Good morning, everyone. The target here was a HicB family protein from bacteria, a family best known as the antitoxin half of toxin-antitoxin pairs; the chain may be one domain of the full protein. The binder was a nanobody, a single antibody domain that reaches its target mostly through three loops: CDR1, CDR2 and CDR3. Numbering runs sequentially along each chain.

Target sequence: MSYLKYKGYLGTIEPDLETGELFGKLAFIRDLITYEAETLKALEKAFQESVDGYLESCAELGKSPDQPFKGTFNVRISPELHRKAVLASSNSLNAFVSDAIQEKLMRLGA

Starting nanobody: DVQLVESGGGLVQPGGSLRLSCAASGRTSRLLLMGWFRQAPGKAREFVVAIRTYPGPTDAVSLEGRFTISRDNAKNTVYLQINSLRPEDTAVYYCASNPFYFEDLYGTPEAYRYWGQGTLVTVSS

In the starting model, all three loops touched the target. From CDR1, the binder's Ser29 hydrogen-bonded to the target's Glu36, while its Leu32 lay against the target's Leu32, Ile33 and Thr34. From CDR2, Arg52 covered the target's Leu32, and Tyr54 covered Phe23, Leu32 and Thr34.

CDR3 did the most. Phe100 sat among the target's Ile33, Gly53, Tyr54 and Ser57. Tyr101 rested on Leu32 and shared a backbone-to-backbone hydrogen bond with it. Phe102 met Tyr54, Leu61 and Lys63. Glu103 touched Arg30 and bonded to Asp31 through its own backbone. Asp104 formed a salt bridge with Lys63 but sat near Asp31, a like charge, and Leu105 covered Leu61 and Lys63.

Both chains have a Leu32 and a Tyr54, so I'll say whose is whose. And a caution: every structure and every verdict on binding came out of a computer, not a laboratory. "The template" means the best design so far.

## Variant 1: four mutations across three loops

Were the binder to take on Leu32→Glu + Tyr54→Phe + Glu103→Gln + Leu105→Tyr, the predicted result would be a loss of binding. The template stayed put.

Glu32 gained a hydrogen bond to the target's Thr34 but gave up Ile33. Phe54 lost Phe23 and Thr34, keeping only a light touch on Leu32. Gln103 held its old contacts, while Tyr105 kept Lys63 and lost Leu61. Nearby, Asp104 switched its salt bridge from the target's Lys63 to its Arg30. The thinner packing may have been the cost, but four mutations came together and none can be blamed alone.

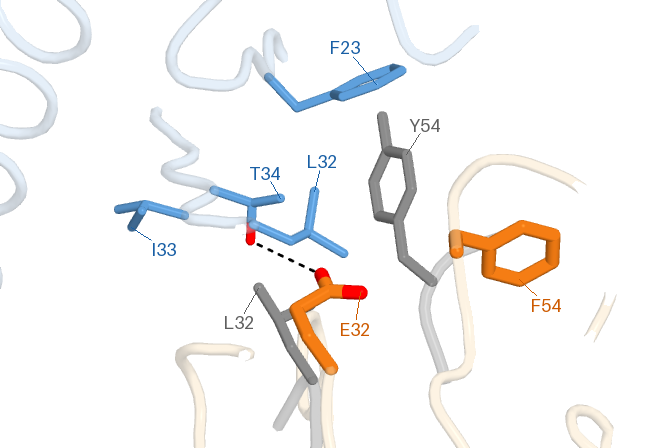
Close-up of Leu32→Glu and Tyr54→Phe, old side chains gray and new ones orange, with the target's Phe23, Leu32, Ile33 and Thr34 in blue. Dashes in these pictures mark polar contacts in a single prediction; some don't hold up in repeat predictions, and the text doesn't count them.

## Variant 2: Tyr101→Phe

The Tyr101→Phe variant was predicted to bind the target about as well as the template, which was kept.

This mutation removes one hydroxyl from the middle of CDR3 and leaves the aromatic ring. Phe101 still rested on the target's Leu32, and the backbone hydrogen bond was intact. The hydroxyl had made no listed contact, so presumably little was lost with it.

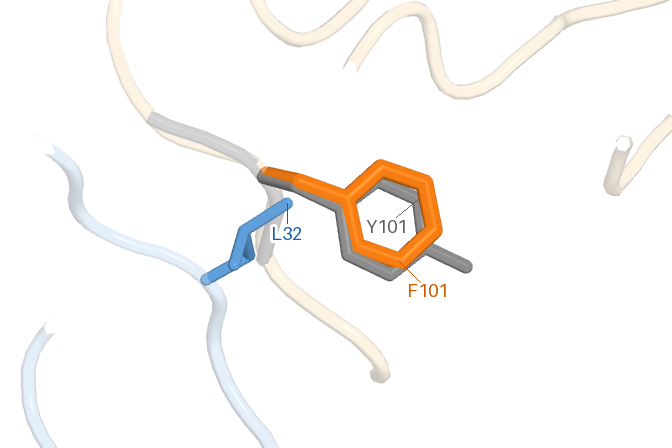
Close-up of Tyr101→Phe beside the target's Leu32.

## Variant 3: four mutations in CDR2 and CDR3

We looked at Tyr54→Val + Phe100→Leu + Phe102→Ile + Glu110→Gln. Predicted call: greatly reduced binding. The template was unchanged.

In the template, Tyr54, Phe100 and Phe102 covered much of the target's surface, from Phe23 to Lys63, while Glu110 only grazed Leu61. The model could not place this variant reliably, so there were no new contacts to read. Three aromatic rings had been swapped for smaller aliphatic side chains, and that shared loss of ring surface is a plausible reason. Which ring mattered most remained open.

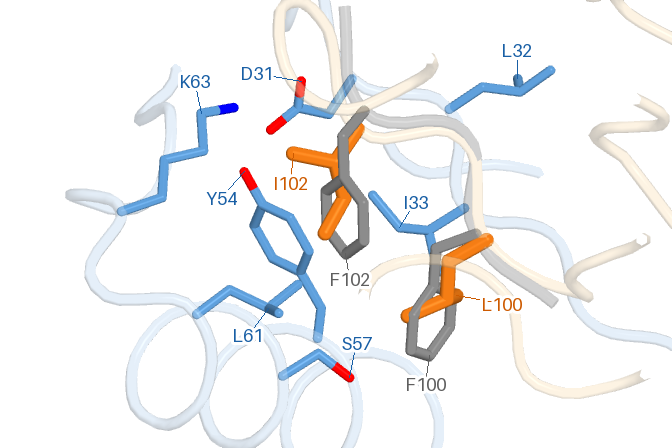
Close-up of Phe100→Leu and Phe102→Ile, with the target's Ile33, Tyr54, Ser57, Leu61 and Lys63 among the residues drawn.

## Variant 4: Tyr101→Leu

Were the binder to take on Tyr101→Leu, the predicted result would be a loss of binding. The template stood.

Leu101 kept both the backbone bond and the contact with the target's Leu32. The changes were next door: the binder's Leu32 came away from Ile33, Arg52 from Leu32, and Tyr54 from Phe23. Those losses accompanied the weaker prediction, but they don't tell us why leucine would cause them.

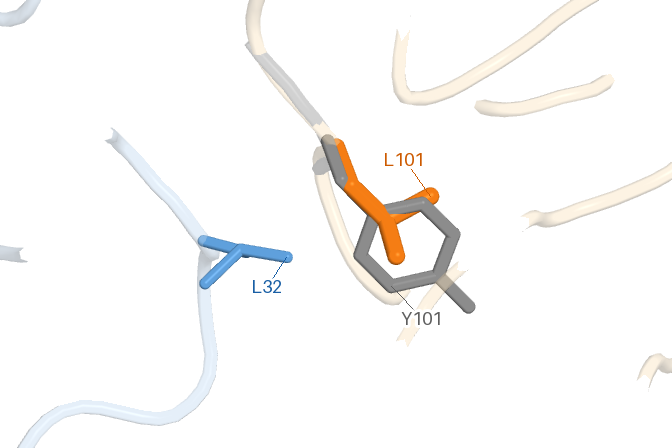
Close-up of Tyr101→Leu beside the target's Leu32.

## Variant 5: Tyr101→Ser

The Tyr101→Ser variant was predicted to bind the target worse, and the template was retained.

Again the backbone bond survived, and Ser101 still touched the target's Leu32. Arg52 lost that same leucine, and Leu105 lost Leu61. Serine is small and polar, so it probably offers a greasy leucine less than tyrosine does. That can't be the whole story at this position, since leucine is greasy and had also fared worse.

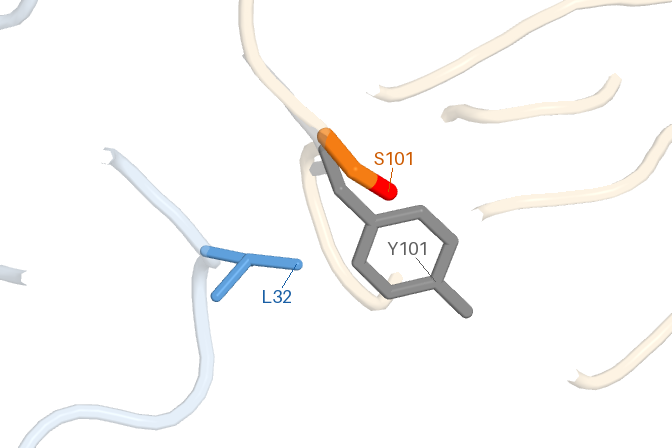
Close-up of Tyr101→Ser beside the target's Leu32.

## Variant 6: Tyr101→Val

We looked at Tyr101→Val. Predicted call: improved binding. Val101 became part of the new template.

Its own contacts were the familiar pair: the backbone bond and packing against the target's Leu32. Phe102 gained Ser57, but Arg52 lost Leu32, Tyr54 lost Phe23, and Leu105 lost Leu61. That's more contacts lost than gained, so the contacts don't explain the result. Valine is nonpolar and suits a leucine, but so is leucine, which was predicted to do worse here.

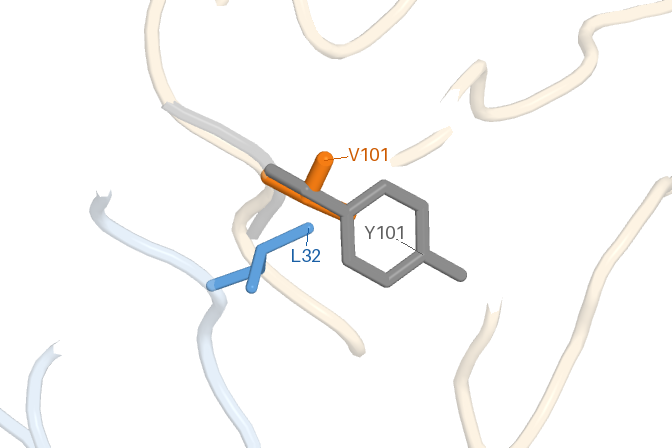
Close-up of Tyr101→Val beside the target's Leu32.

## Variant 7: four mutations in CDR1 and CDR3

Were the binder to take on Ser29→Asn + Phe100→Trp + Val101→Lys + Ala111→Ile, the predicted result would be a large loss of binding. The template, with Val101, remained.

Before the change, Ser29 bonded to the target's Glu36, Phe100 sat among Ile33, Gly53, Tyr54 and Ser57, and Val101 covered Leu32. Ala111 only brushed Leu61. Afterwards the model gave no dependable placement. Lysine's positive charge is a poor match for the target's Leu32 and may have contributed, but the mutations weren't separated.

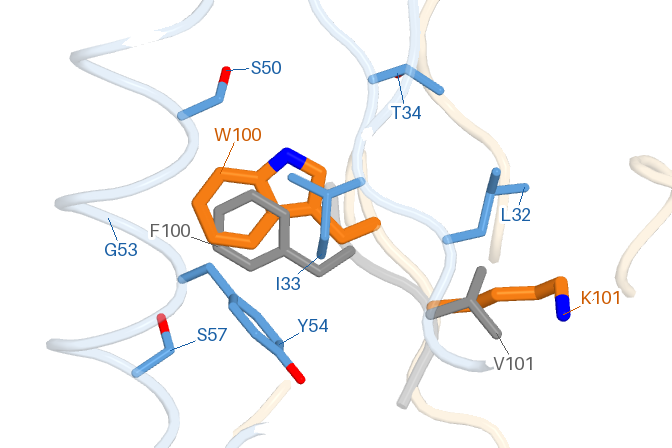
Close-up of Phe100→Trp and Val101→Lys, with the target's Leu32, Ile33, Gly53, Tyr54 and Ser57 among the residues drawn.

## Variant 8: Leu32→Asn

The Leu32→Asn variant was predicted to bind the target better, and Asn32 joined Val101 in the template.

In CDR1, the binder's old Leu32 had touched the target's Leu32, Ile33 and Thr34. Asn32 let go of Ile33, kept the other two and added a hydrogen bond to Thr34. Tyr54 also reached Lys25, and Phe102 reached Cys58. A polar side chain plausibly suits threonine. The bond alone can't be enough, though: Glu32 formed one too, in a combination predicted to do worse.

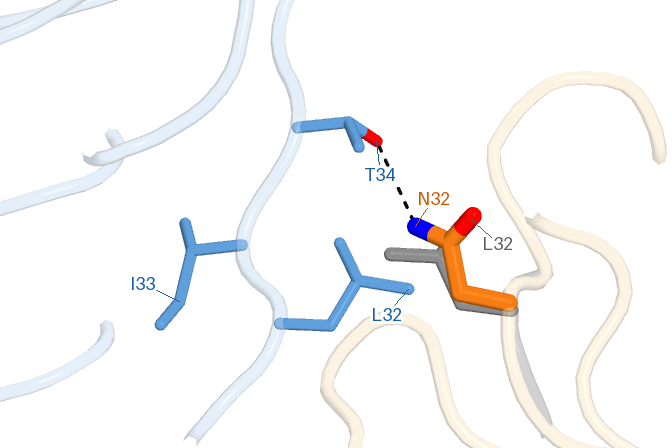
Close-up of Leu32→Asn, with the target's Leu32, Ile33 and Thr34.

## Variant 9: Asn32→His

We looked at Asn32→His. Predicted call: reduced binding. Asn32 stayed in the template.

His32 made the same direct contacts as asparagine: the target's Leu32, Thr34 and the hydrogen bond to Thr34. Elsewhere, the binder's Arg30 came up against Glu36, while Phe102 lost Cys58. Histidine's ring is bulkier than asparagine's side chain and may have fitted less comfortably, but the contacts barely separate the two.

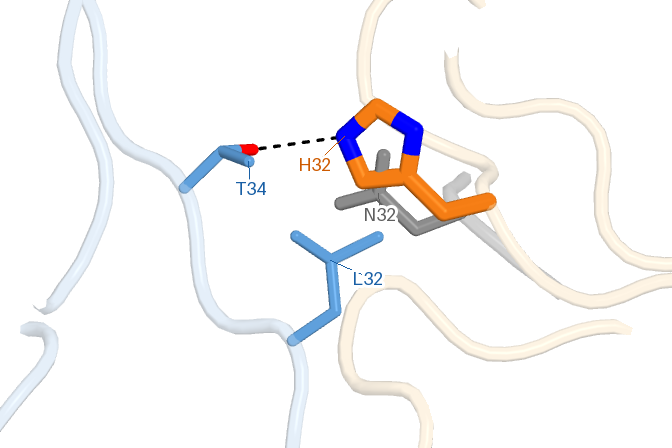
Close-up of Asn32→His, with the target's Leu32 and Thr34.

## Variant 10: four mutations in CDR1 and CDR3

Were the binder to take on Asn32→Tyr + Phe100→Tyr + Val101→Leu + Leu105→Ile, the predicted result would be a large loss of binding. Nothing was carried forward.

The template's Asn32 held the target's Thr34, Phe100 filled the space around Tyr54, Val101 covered Leu32, and Leu105 touched Lys63. With all four replaced, the model found no placement it could stand behind. There were no contacts to explain the failure, and no way to divide it among the mutations.

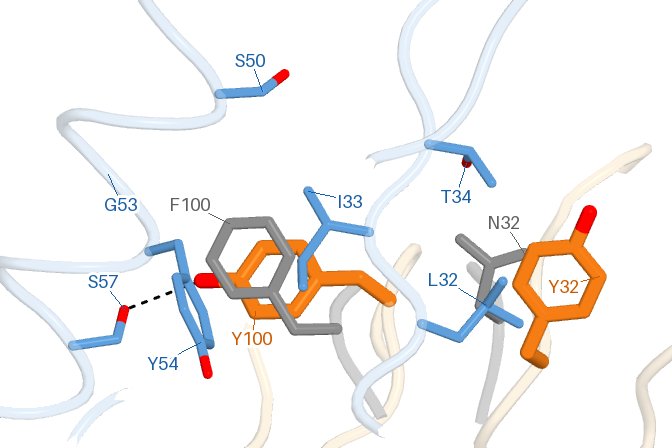
Close-up of Asn32→Tyr and Phe100→Tyr, with the target's Leu32, Ile33, Thr34, Gly53, Tyr54 and Ser57 among the residues drawn.

## Variant 11: Glu110→Gln

The Glu110→Gln variant was predicted to bind the target about as well as the template, which was left as it was.

This residue sits late in CDR3, at the margin of the interface. Glutamate only grazed the target's Leu61, and so did glutamine. The binder's Arg30 picked up contact with Glu36. The mutation removes a negative charge, but that charge had no listed partner on the target, so its loss probably cost little.

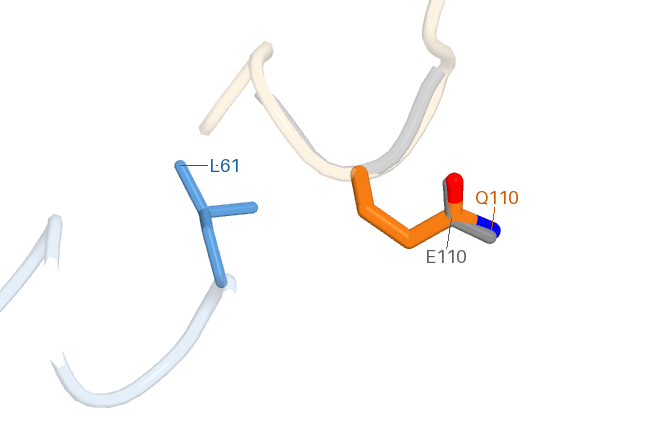
Close-up of Glu110→Gln beside the target's Leu61.

## Variant 12: four mutations in CDR2 and CDR3

We looked at Thr58→Asp + Phe100→Tyr + Val101→Tyr + Thr108→Pro. Predicted call: greatly reduced binding. The template held.

Oddly, the direct contacts looked healthy. Tyr100 touched the same four target residues as phenylalanine had, and Tyr101 kept Leu32 and the backbone bond. Positions 58 and 108 had no steady contact before or after. Phe102 did lose Ser57 and Cys58, but that hardly accounts for so large a drop. Proline stiffens a backbone and may have disturbed CDR3, though it was never tested alone.

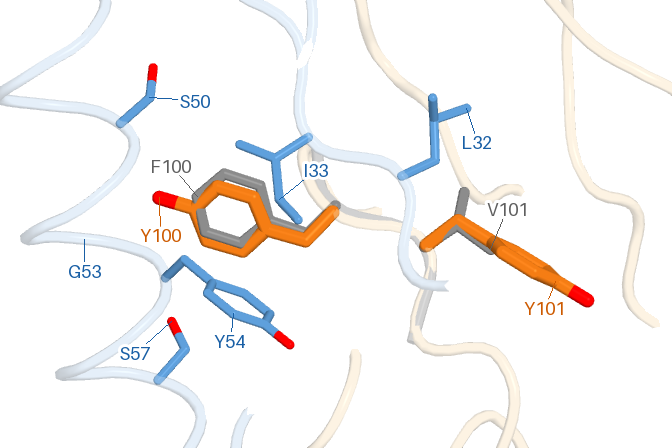
Close-up of Phe100→Tyr and Val101→Tyr, with the target's Leu32, Ile33, Gly53, Tyr54 and Ser57 among the residues drawn.

## Variant 13: Phe102→Arg

Were the binder to take on Phe102→Arg, the predicted result would be a large loss of binding. Phe102 stayed.

In the template, this CDR3 ring touched the target's Tyr54, Ser57, Cys58, Leu61 and Lys63. With arginine, the model no longer settled on a reliable placement. This was a single mutation, so the drop belongs to it. The likely reason is that a positive charge replaced a greasy ring, close to the target's own positive Lys63.

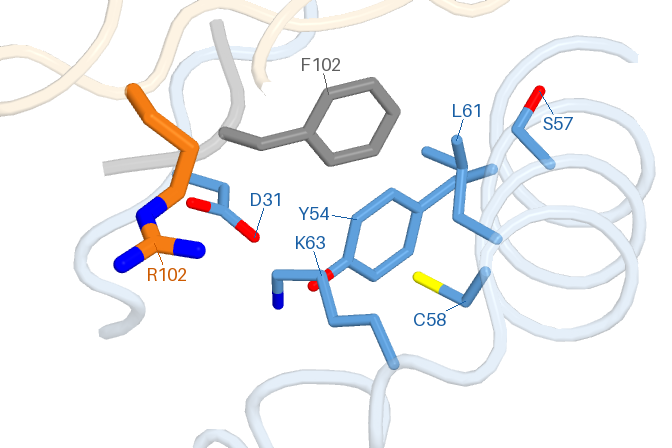
Close-up of Phe102→Arg, with the target's Tyr54, Ser57, Cys58, Leu61 and Lys63 among the residues drawn.

## Variant 14: four mutations in CDR2 and CDR3

The Thr53→Ser + Pro99→Arg + Val101→Tyr + Glu110→Gln variant was predicted to bind the target better. All four entered the template, alongside Asn32.

Pro99 had only brushed the target's Leu32; Arg99 formed a salt bridge with Glu49 and a hydrogen bond to Ser50. Ser53 lightly touched Leu32, Tyr101 kept valine's contacts, and Gln110 still grazed Leu61. Tyr54 gained a hydrogen bond to Glu14, while Phe102 lost Ser57 and Cys58. Arginine's charge complements glutamate's, which makes Arg99 a plausible contributor, but it was not isolated.

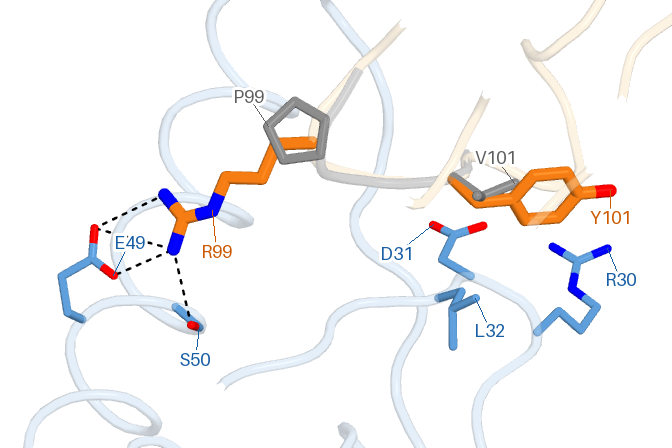
Close-up of Pro99→Arg and Val101→Tyr, with the target's Leu32, Glu49 and Ser50 among the residues drawn.

## Variant 15: four mutations in CDR2 and CDR3

We looked at Ser53→Ala + Tyr101→Leu + Phe102→Tyr + Asp104→Asn. Predicted call: greatly reduced binding. The template was unaltered.

Tyr102 actually gained contacts, touching Asp31 and hydrogen-bonding to Ser57. Against that, Ala53 lost its light touch, and Leu101 kept the backbone bond but not the packing on Leu32. Asn104 lost the salt bridge with the target's Lys63, as expected when a charge is removed. Tyr54 lost Glu14 and Lys25, and Leu105 lost Leu61. The mutations share the blame in unknown proportions.

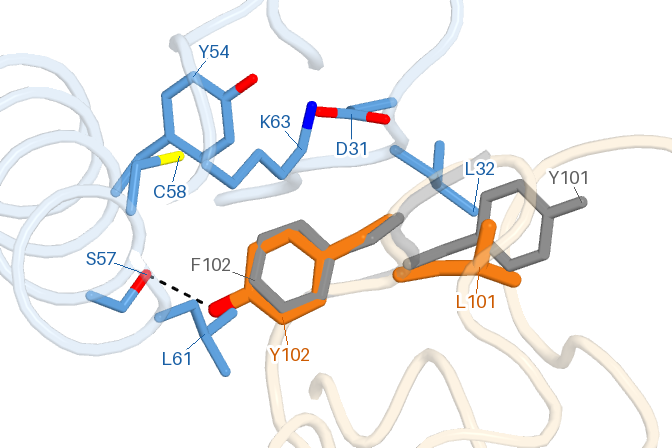
Close-up of Tyr101→Leu and Phe102→Tyr, with the target's Asp31, Leu32, Tyr54, Ser57, Leu61 and Lys63 among the residues drawn.

## Variant 16: Tyr101→Glu

Were the binder to take on Tyr101→Glu, the predicted result would be a large loss of binding. Tyr101 stayed in the template.

The contacts gave no warning: Glu101 still had the backbone bond and still lay against the target's Leu32. The chemistry offers a likelier reason. A negative charge is poorly matched to a leucine, and the target's Asp31, also negative, is the next residue along.

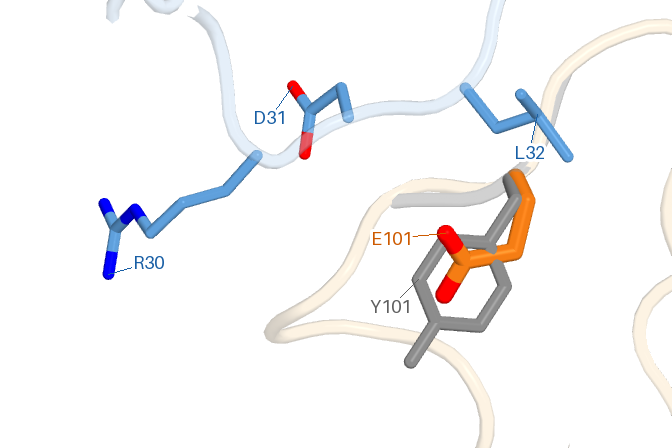
Close-up of Tyr101→Glu, with the target's Arg30, Asp31 and Leu32.

## Variant 17: Ala111→Phe

The Ala111→Phe variant was predicted to bind the target worse, and the template kept its alanine.

Near the end of CDR3, alanine had only skimmed the target's Leu61. Phe111 packed against it properly, but Leu105 lost that same leucine, and Asp104 moved its salt bridge from the target's Lys63 to its Arg30. Asn32 gained a hydrogen bond to Thr34's backbone. Perhaps the large ring displaced neighbors that had been doing useful work.

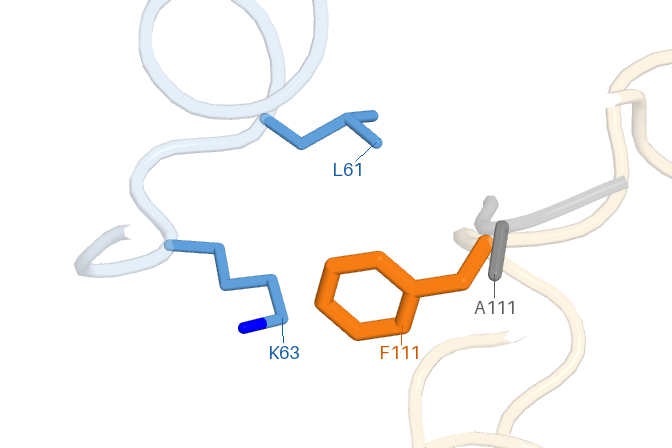
Close-up of Ala111→Phe, with the target's Leu61 and Lys63.

## Where the design ended up

The overall best was variant 14, predicted to bind much better than the starting nanobody. It differs from the start by Leu32→Asn + Thr53→Ser + Pro99→Arg + Glu110→Gln, with Tyr101 back to its original identity.

Final nanobody: DVQLVESGGGLVQPGGSLRLSCAASGRTSRLNLMGWFRQAPGKAREFVVAIRSYPGPTDAVSLEGRFTISRDNAKNTVYLQINSLRPEDTAVYYCASNRFYFEDLYGTPQAYRYWGQGTLVTVSS

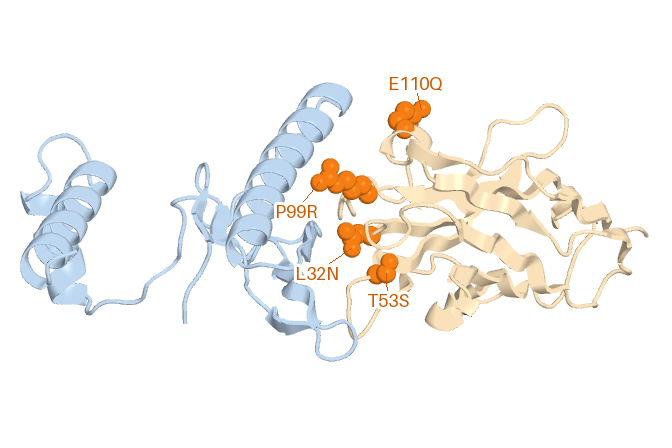
The whole final complex, with the target in pale blue, the binder in pale orange, and the side chains that differ from the start as orange spheres.

## What this target wants from a binder

The predictions favor an aromatic CDR3 core. Phe102, set against the target's Tyr54, Leu61 and Lys63, has the clearest support, because arginine there failed on its own. Phe100, beside Ile33, Gly53, Tyr54 and Ser57, looks worth keeping too, though its replacements were only ever tested in company. The same goes for Tyr54 in CDR2.

Position 101, facing the target's Leu32, favors an uncharged side chain. Tyrosine and phenylalanine were predicted to be equivalent, and valine better in the early template; leucine and serine did worse, and glutamate much worse. The backbone bond persisted in every variant with a readable placement, so it doesn't tell good choices from bad.

At position 32, small, neutral, polar asparagine was favored beside Thr34, over both leucine and histidine. At the edges, an arginine at 99 facing Glu49 looks promising but unproven alone. Asp104 opposite Lys63 seems sensible to keep, with the same doubt. Position 110 tolerates glutamine, while position 111 favors a small alanine over phenylalanine.

What to avoid, then, is charge against the target's Leu32, positive charge near its Lys63, and bulk added at the margin. And don't judge by contacts alone: several variants kept theirs and were still predicted to bind worse.